Recognition of the chaperone NapD by a nanobody

The starting design was a 116-residue nanobody directed against NapD, a chaperone from Oryzomicrobium. It had no well-defined seat on the target, as modelling could not place it with confidence. All structures and outcomes described here were computed, and any judgement of binding reflects the predicted quality of an interface, without support from experiment.

Target sequence: MNLASLVVRAQPAKMAVLRDALLAIPGTEIHAETEDGRMIVTLEDTPEQPVSAALTRVQQLEPVICVTLAYEHTEIEAASADASPLSAAAPASGATPESARKIQEA

Starting nanobody: EVKLVESGGGLVQPGGSLRLSCAASGSISNFLAIGWYRQTPGKQRDLVADIFPGDITKYGDSVKGRFTISRDNTKNTVYLQMNSLKPEDTAVYYCYGRSYRGVEYWGQGTQVTVSS

The predicted pose of the binder on its target:
Amino acid sequence: MNLASLVVRAQPAKMAVLRDALLAIPGTEIHAETEDGRMIVTLEDTPEQPVSAALTRVQQLEPVICVTLAYEHTEIEAASADASPLSAAAPASGATPESARKIQEA
Amino acid sequence: EVKLVESGGGLVQPGGSLRLSCAASGSISNFLAIGWYRQTPGKQRDLVADIFPGDITKYGDSVKGRFTISRDNTKNTVYLQMNSLKPEDTAVYYCYGRSYRGVEYWGQGTQVTVSS
Repeated sequence: MNLASLVVRAQPAKMAVLRDALLAIPGTEIHAETEDGRMIVTLEDTPEQPVSAALTRVQQLEPVICVTLAYEHTEIEAASADASPLSAAAPASGATPESARKIQEA
Repeated sequence: EVKLVESGGGLVQPGGSLRLSCAASGSISNFLAIGWYRQTPGKQRDLVADIFPGDITKYGDSVKGRFTISRDNTKNTVYLQMNSLKPEDTAVYYCYGRSYRGVEYWGQGTQVTVSS
């Protein structure tokens, strides 16, 4: 399970809006706030949303000035996945299936 | 696995000062929060002071301006400087830590008594 801890900076007047928006993101917890617009936040994976997507959503929230990553844990299941490089044989979706289709149609 | 061990408690006269120490058996840089709570008999534990990444601190209202939390990451130790002590500060003081993974750690507690 992946986890990230952030220091989120926002304008002080927007902290209530920021809090409500953060609490709507799955896997998000708020631990502390300051009067000068800093907030300590953790993100963790959920079945609905990975930490990477949650982090992007936080960075895009209108009240947010910037985000600093204070801690990150990436769980690696790689022992079995790295031992099977063929399991990653499917290329990115940008691979051109058109060339494959032309070969098959020929 | 981190153990938290408090020291520095004792008996002091009103207006006096004490410095509590909390030694951690592991790196405190792995903590989301570390600090102090206190408890009087029959009451819940109350926040005294916390310190977070970026040296963001929180204090309980009754101690703000009199108590100062600090840390020394090279010694894995958190300190609470308590000045202008009052009889109402009499309590058991617990070191508290929360790791980034959400694991909570509590020390054994050290008694602080402020009395004439």

Residues are numbered sequentially along each chain, without an antibody numbering scheme. Each mutation was made in the running best, initially the starting design, and judged against it.

One mutant changed leucine 32 to phenylalanine in the nanobody's first binding loop, CDR1. With the starting pose uncertain, the leucine had no assignable partners. The predicted effect was essentially neutral, and leucine stayed. The mutant did adopt a defined pose, with its ring against the target's Ser5, His31, Ile40 and Thr42. A larger hydrophobic group apparently fitted here without offering an advantage.

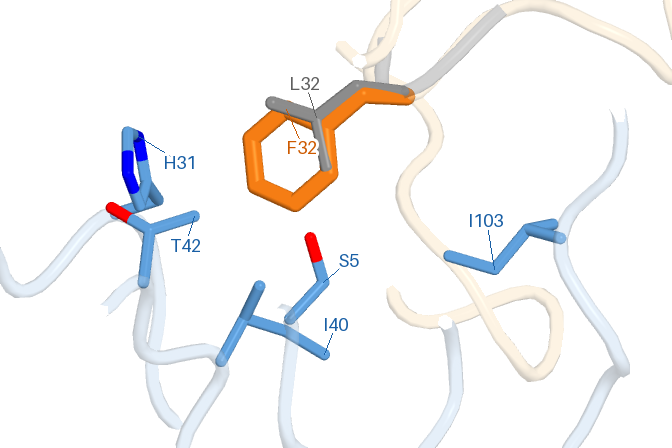
Leucine 32 (gray, old binder laid onto the new pose) to phenylalanine (orange), with target residues in blue, including Ser5, His31, Ile40 and Thr42. In every panel, a dashed line is a polar contact in that particular model; the description keeps to bonds found in a majority of the models.

In CDR3, a mutation of tyrosine 100 to lysine replaced another residue whose contacts were unknown. Its predicted effect was negative, and it was dropped. The complex remained poorly defined, so no contact explained the result, although a flexible, charged chain may have been a poor substitute for an aromatic ring.

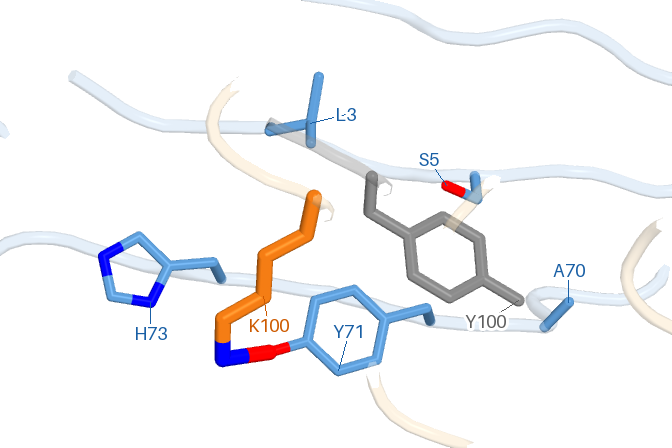
Tyrosine 100 to lysine, with the target's Leu3, Ser5, Ala70, Tyr71 and His73.

The mutation of proline 53 to valine fell in CDR2, where the proline likewise had no reliable contacts. The prediction was practically unchanged, and proline was retained. This mutant could not be placed confidently either, leaving only a hint that one compact nonpolar residue might stand in for another.

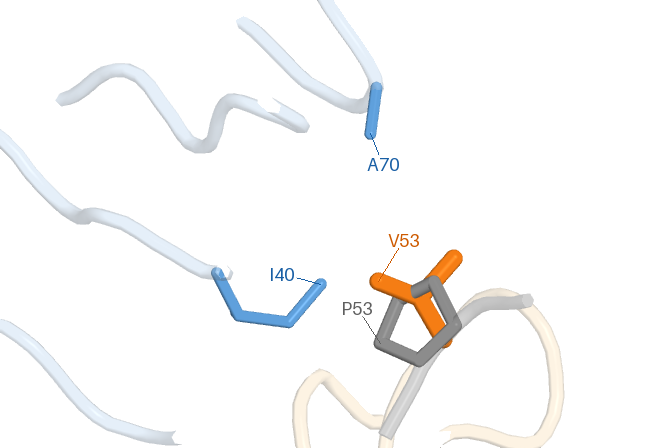
Proline 53 to valine near the target's Ile40 and Ala70, with the old binder laid onto the new pose.

Changing tyrosine 100 to phenylalanine removed just the hydroxyl from a ring that still had no known partners. The predicted effect was positive, and this mutant became the running best. It had a defined pose, in which Phe100 lay against the target's Ser5 and Tyr71. Taken with the lysine result, this suggested a site that preferred a nonpolar ring, perhaps because a hydroxyl or a charge would lose water there without finding a partner.

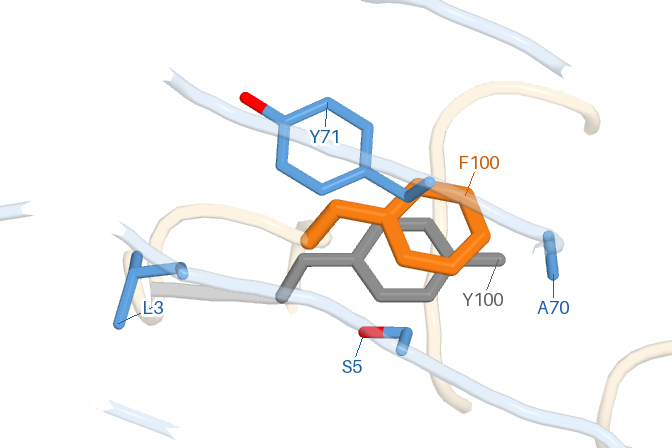
Tyrosine 100 to phenylalanine, with the target's Leu3, Ser5, Ala70 and Tyr71.

The neighbouring mutation, arginine 101 to glutamine, altered a side chain that rested on the target's Tyr71 and His73 and formed a hydrogen bond with the histidine. It had a negative predicted effect, so arginine was kept. The pose became uncertain again. Glutamine can form hydrogen bonds too, but it probably lacked the reach and the broad, charged guanidinium group that suit arginine to aromatic partners.

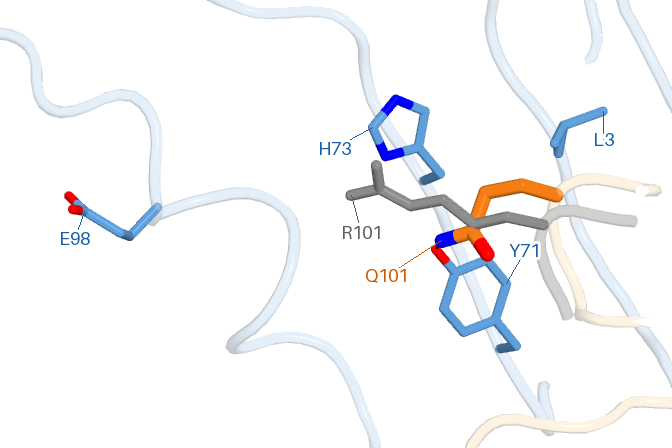
Arginine 101 to glutamine, with the target's Leu3, Tyr71, His73 and Glu98.

In the running best, the nanobody's Leu32 touched the target's His31 and Thr42. Mutating leucine 32 to glycine had a strongly negative predicted effect and was not carried forward. No dependable pose remained. Glycine removed the packing surface and may also have loosened the loop. Since phenylalanine had been tolerated in the starting design, the position seemed to need hydrophobic bulk more than one exact shape.

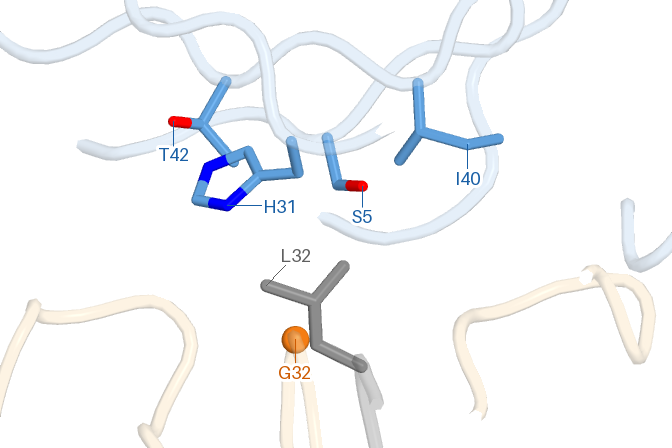
Leucine 32 to glycine, with the target's Ser5, His31, Ile40 and Thr42.

Another mutant changed isoleucine 56 to valine, shortening a CDR2 side chain that packed against the target's Thr34, Arg38 and Ile40. Here the predicted effect was positive, and the mutant took over as the running best. Valine touched the same residues, so the contacts alone did not account for the gain. The smaller branched group may simply have fitted more comfortably.

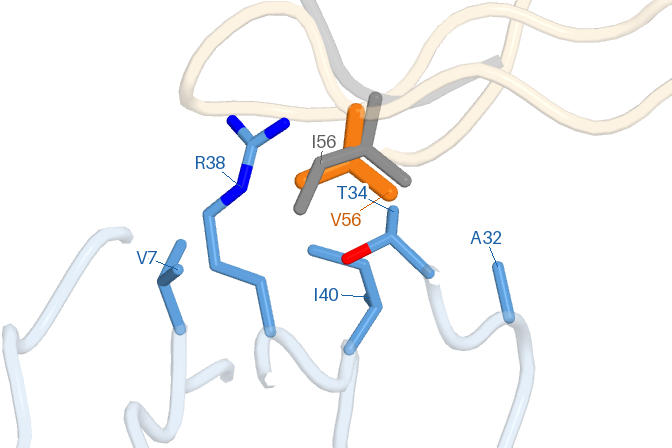
Isoleucine 56 to valine, with target residues including Thr34, Arg38 and Ile40.

The mutation of glycine 54 to glutamate added a side chain where the nanobody had made only a backbone hydrogen bond to the target's Arg38. A positive predicted effect made this the new running best, now carrying Phe100, Val56 and Glu54. The backbone bond survived, while the glutamate packed against the target's Val7 and formed a salt bridge with its Arg9. The side chain seemed well matched to the site, with a nonpolar stem for the valine and a negative tip for the arginine.

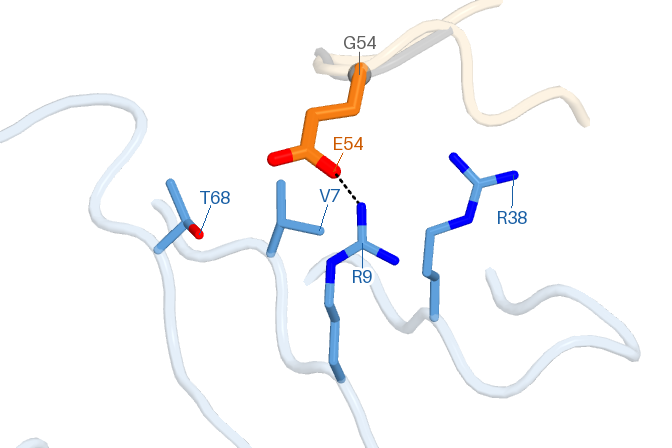
Glycine 54 to glutamate among the target's Val7, Arg9, Arg38 and Thr68, with the old binder laid onto the new pose.

Changing glutamate 54 to tyrosine put a polar aromatic group in place of the residue that engaged the target's Val7, Arg9 and Arg38. The effect was predicted to be negative, and glutamate stayed. Tyrosine kept the Val7 contact and the backbone bond to Arg38, and it also touched Thr68 and formed a hydrogen bond to the backbone of Ala90 in the target's tail. These additions apparently did not repay the loss of the salt bridge.

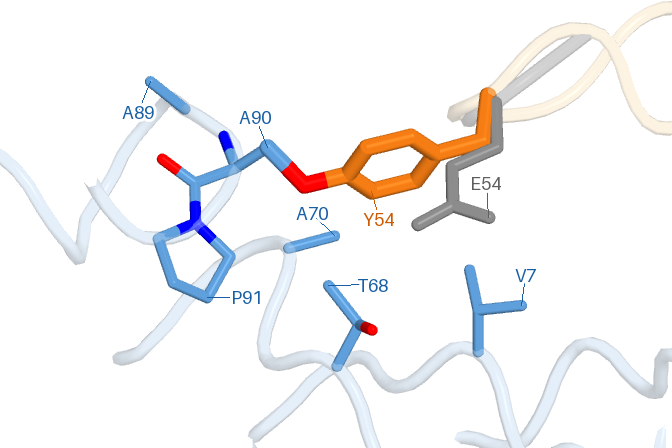
Glutamate 54 to tyrosine near the target's Val7, Thr68 and Ala90, with the old binder laid onto the new pose.

A larger ring came with glutamate 54 to tryptophan, again replacing the partner of the target's Val7, Arg9 and Arg38. This time the predicted effect was strongly negative, and the mutant was discarded. Tryptophan packed against Val7 and Thr68 and retained the backbone bond, but the pose shifted, and the nanobody's Arg101 picked up a hydrogen bond to the target's His73. The bulky indole probably forced a poorer seating on top of losing the charge pair.

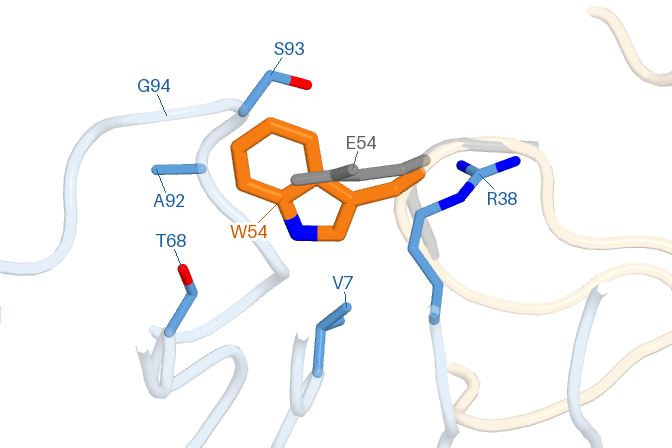
Glutamate 54 to tryptophan near the target's Val7, Arg38 and Thr68, with the old binder laid onto the new pose.

The mutation of glutamate 54 to phenylalanine offered a wholly nonpolar ring to the same target residues, Val7, Arg9 and Arg38. Its predicted effect was negative, leaving the running best unchanged. The ring met Val7 and Thr68 and the backbone bond persisted, but the salt bridge was gone and the nanobody's Val56 lost touch with Arg38. Aromatic packing again appeared to be worth less than charge complementarity.

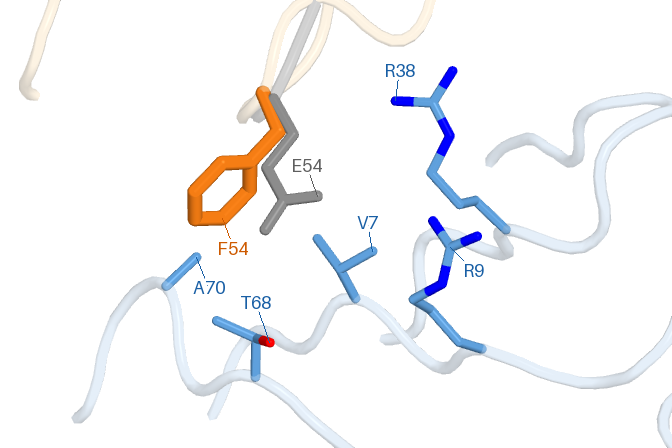
Glutamate 54 to phenylalanine, with target residues including Val7, Arg9, Arg38 and Thr68.

Mutating valine 56 to threonine exchanged a methyl for a hydroxyl in the side chain that lay against the target's Thr34, Arg38 and Ile40. The predicted effect was large and negative, so valine remained. Threonine touched only Ile40, and the nanobody's Lys58 lost its packing against the target's Ala32. Because threonine and valine are nearly the same shape, polarity was the likely cause. Both isoleucine and valine had covered this patch with hydrocarbon alone.

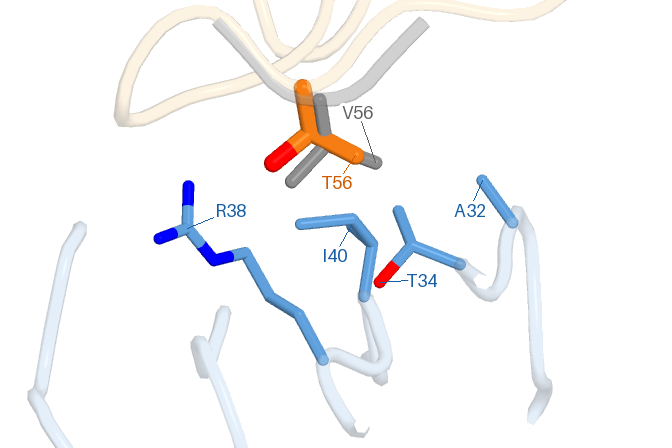
Valine 56 to threonine, with the target's Ala32, Thr34, Arg38 and Ile40.

Also in CDR2, a mutation of phenylalanine 52 to leucine replaced a ring that sat on the target's His31, Ala32 and Ile40. A strongly negative effect was predicted, and the ring was kept. Leucine reached the same partners, so no lost contact explained the drop. A branched aliphatic group may have covered them less fully than a flat ring did.

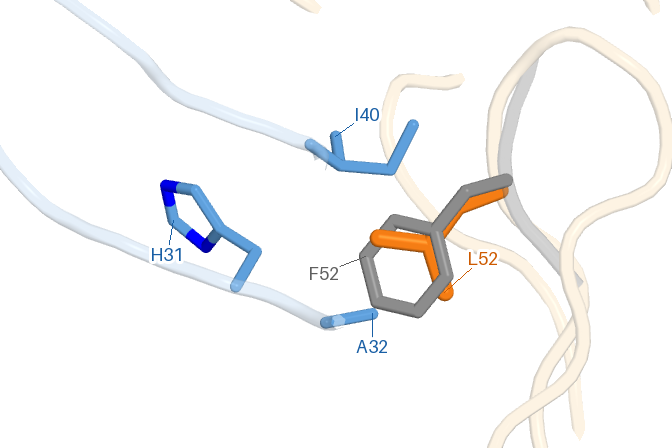
Phenylalanine 52 to leucine, with the target's His31, Ala32 and Ile40.

The mutation of glutamate 54 to isoleucine placed a branched hydrocarbon at the position that contacted the target's Val7, Arg9 and Arg38. The predicted effect proved strongly negative, and glutamate was retained. The nanobody could no longer be positioned reliably. Like the aromatic residues, isoleucine had no charge to offer Arg9, and branching close to the backbone may also have strained a loop position originally held by glycine.

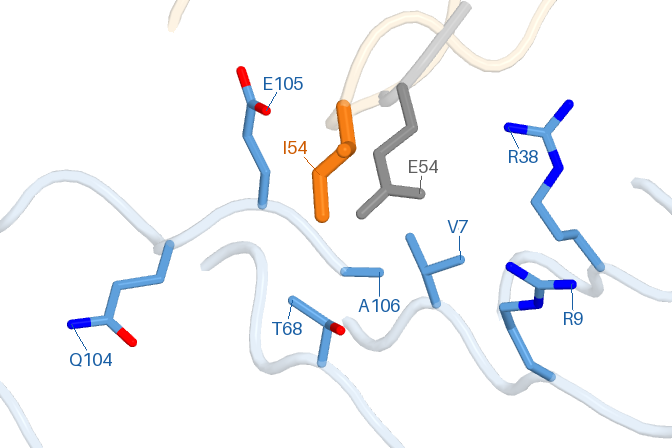
Glutamate 54 to isoleucine, with target residues including Val7, Arg9, Arg38 and Thr68.

Changing phenylalanine 52 to tryptophan enlarged the ring resting on the target's His31, Ala32 and Ile40. For this mutant the predicted effect was sharply negative, and phenylalanine stayed. Tryptophan kept those partners, while other contacts rearranged. The nanobody's Pro53 came to touch the target's Ile40, and its Arg101 gained a hydrogen bond to His73 but lost its packing on Tyr71. With leucine also disfavoured, the site seemed closely matched to phenylalanine in both size and shape.

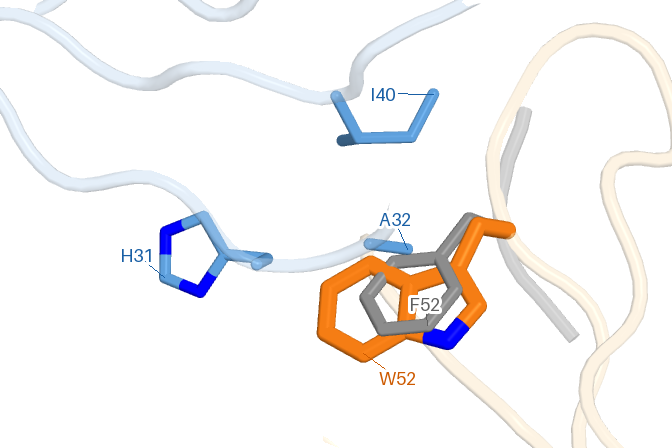
Phenylalanine 52 to tryptophan, with the target's His31, Ala32 and Ile40.

The nanobody's Pro53 lay against the target's Ala70 in the running best. Mutating proline 53 to glutamate gave a negative predicted effect, and the mutation was set aside. Glutamate still touched Ala70 but made no salt bridge, unlike its neighbour at position 54. A charge probably sat poorly on this nonpolar spot, where valine had seemed acceptable, albeit in a design with an uncertain pose.

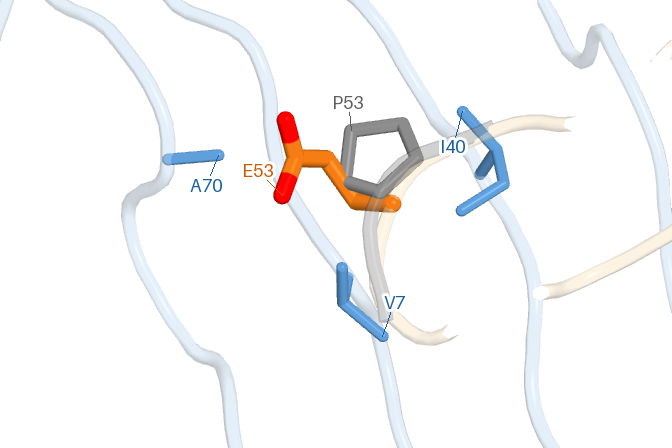
Proline 53 to glutamate, with the target's Val7, Ile40 and Ala70.

The mutation of proline 53 to tryptophan brought a much larger group to the same contact with the target's Ala70. Its predicted effect was strongly negative, so proline was kept. The model no longer gave a trustworthy pose. Crowding was a plausible cause, consistent with compact proline and valine having performed alike earlier.

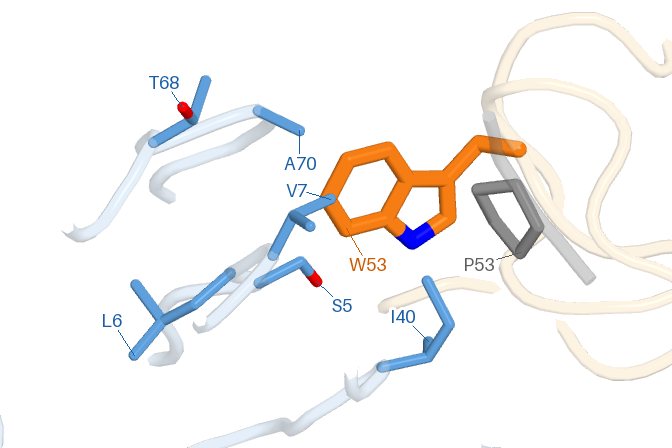
Proline 53 to tryptophan, with target residues including Ser5, Val7, Ile40 and Ala70.

The best design overall combined tyrosine 100 to phenylalanine, isoleucine 56 to valine and glycine 54 to glutamate. Together their predicted effect was strongly positive relative to the start, although the modelled interface was only moderately confident.

Final nanobody: EVKLVESGGGLVQPGGSLRLSCAASGSISNFLAIGWYRQTPGKQRDLVADIFPEDVTKYGDSVKGRFTISRDNTKNTVYLQMNSLKPEDTAVYYCYGRSFRGVEYWGQGTQVTVSS

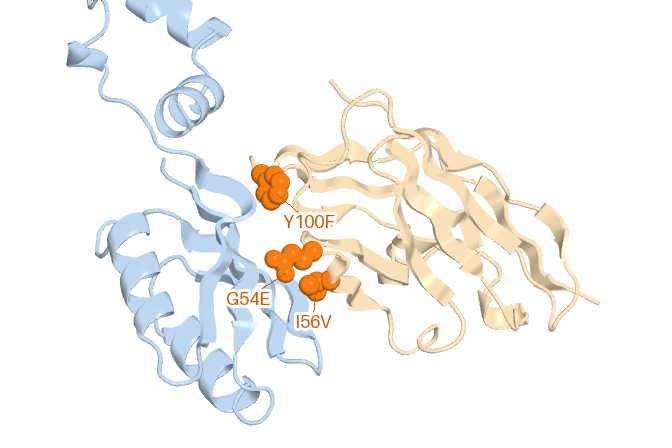
The whole final complex, with the target in pale blue, the nanobody in pale orange and the side chains that differ from the start as orange spheres.

The modelled site on NapD was a surface of beta strands, and CDR2 supplied much of the contact. There the predictions favored phenylalanine at binder position 52 over the target's His31, Ala32 and Ile40, a compact nonpolar residue at 53 against Ala70, glutamate at 54 to pair with Arg9 and cover Val7, and valine at 56 against Thr34, Arg38 and Ile40. The binder's Lys58 touched the target's Ala32 and formed a hydrogen bond to the backbone of His31, but it was never varied. In the other loops, the predictions favored hydrophobic bulk at binder position 32 against the target's His31 and Thr42, phenylalanine at 100 against Ser5, Ala70 and Tyr71, and arginine at 101 along Tyr71 and His73.

The predictions disfavored polar or charged groups at binder positions 53, 56 and 100, tryptophan anywhere from 52 to 54, smaller side chains at 32, 52 and 101, and trading the charge at 54 for extra packing. In these models, the target preferred closely sized nonpolar side chains, with charge reserved for positions where a suitable partner lay within reach.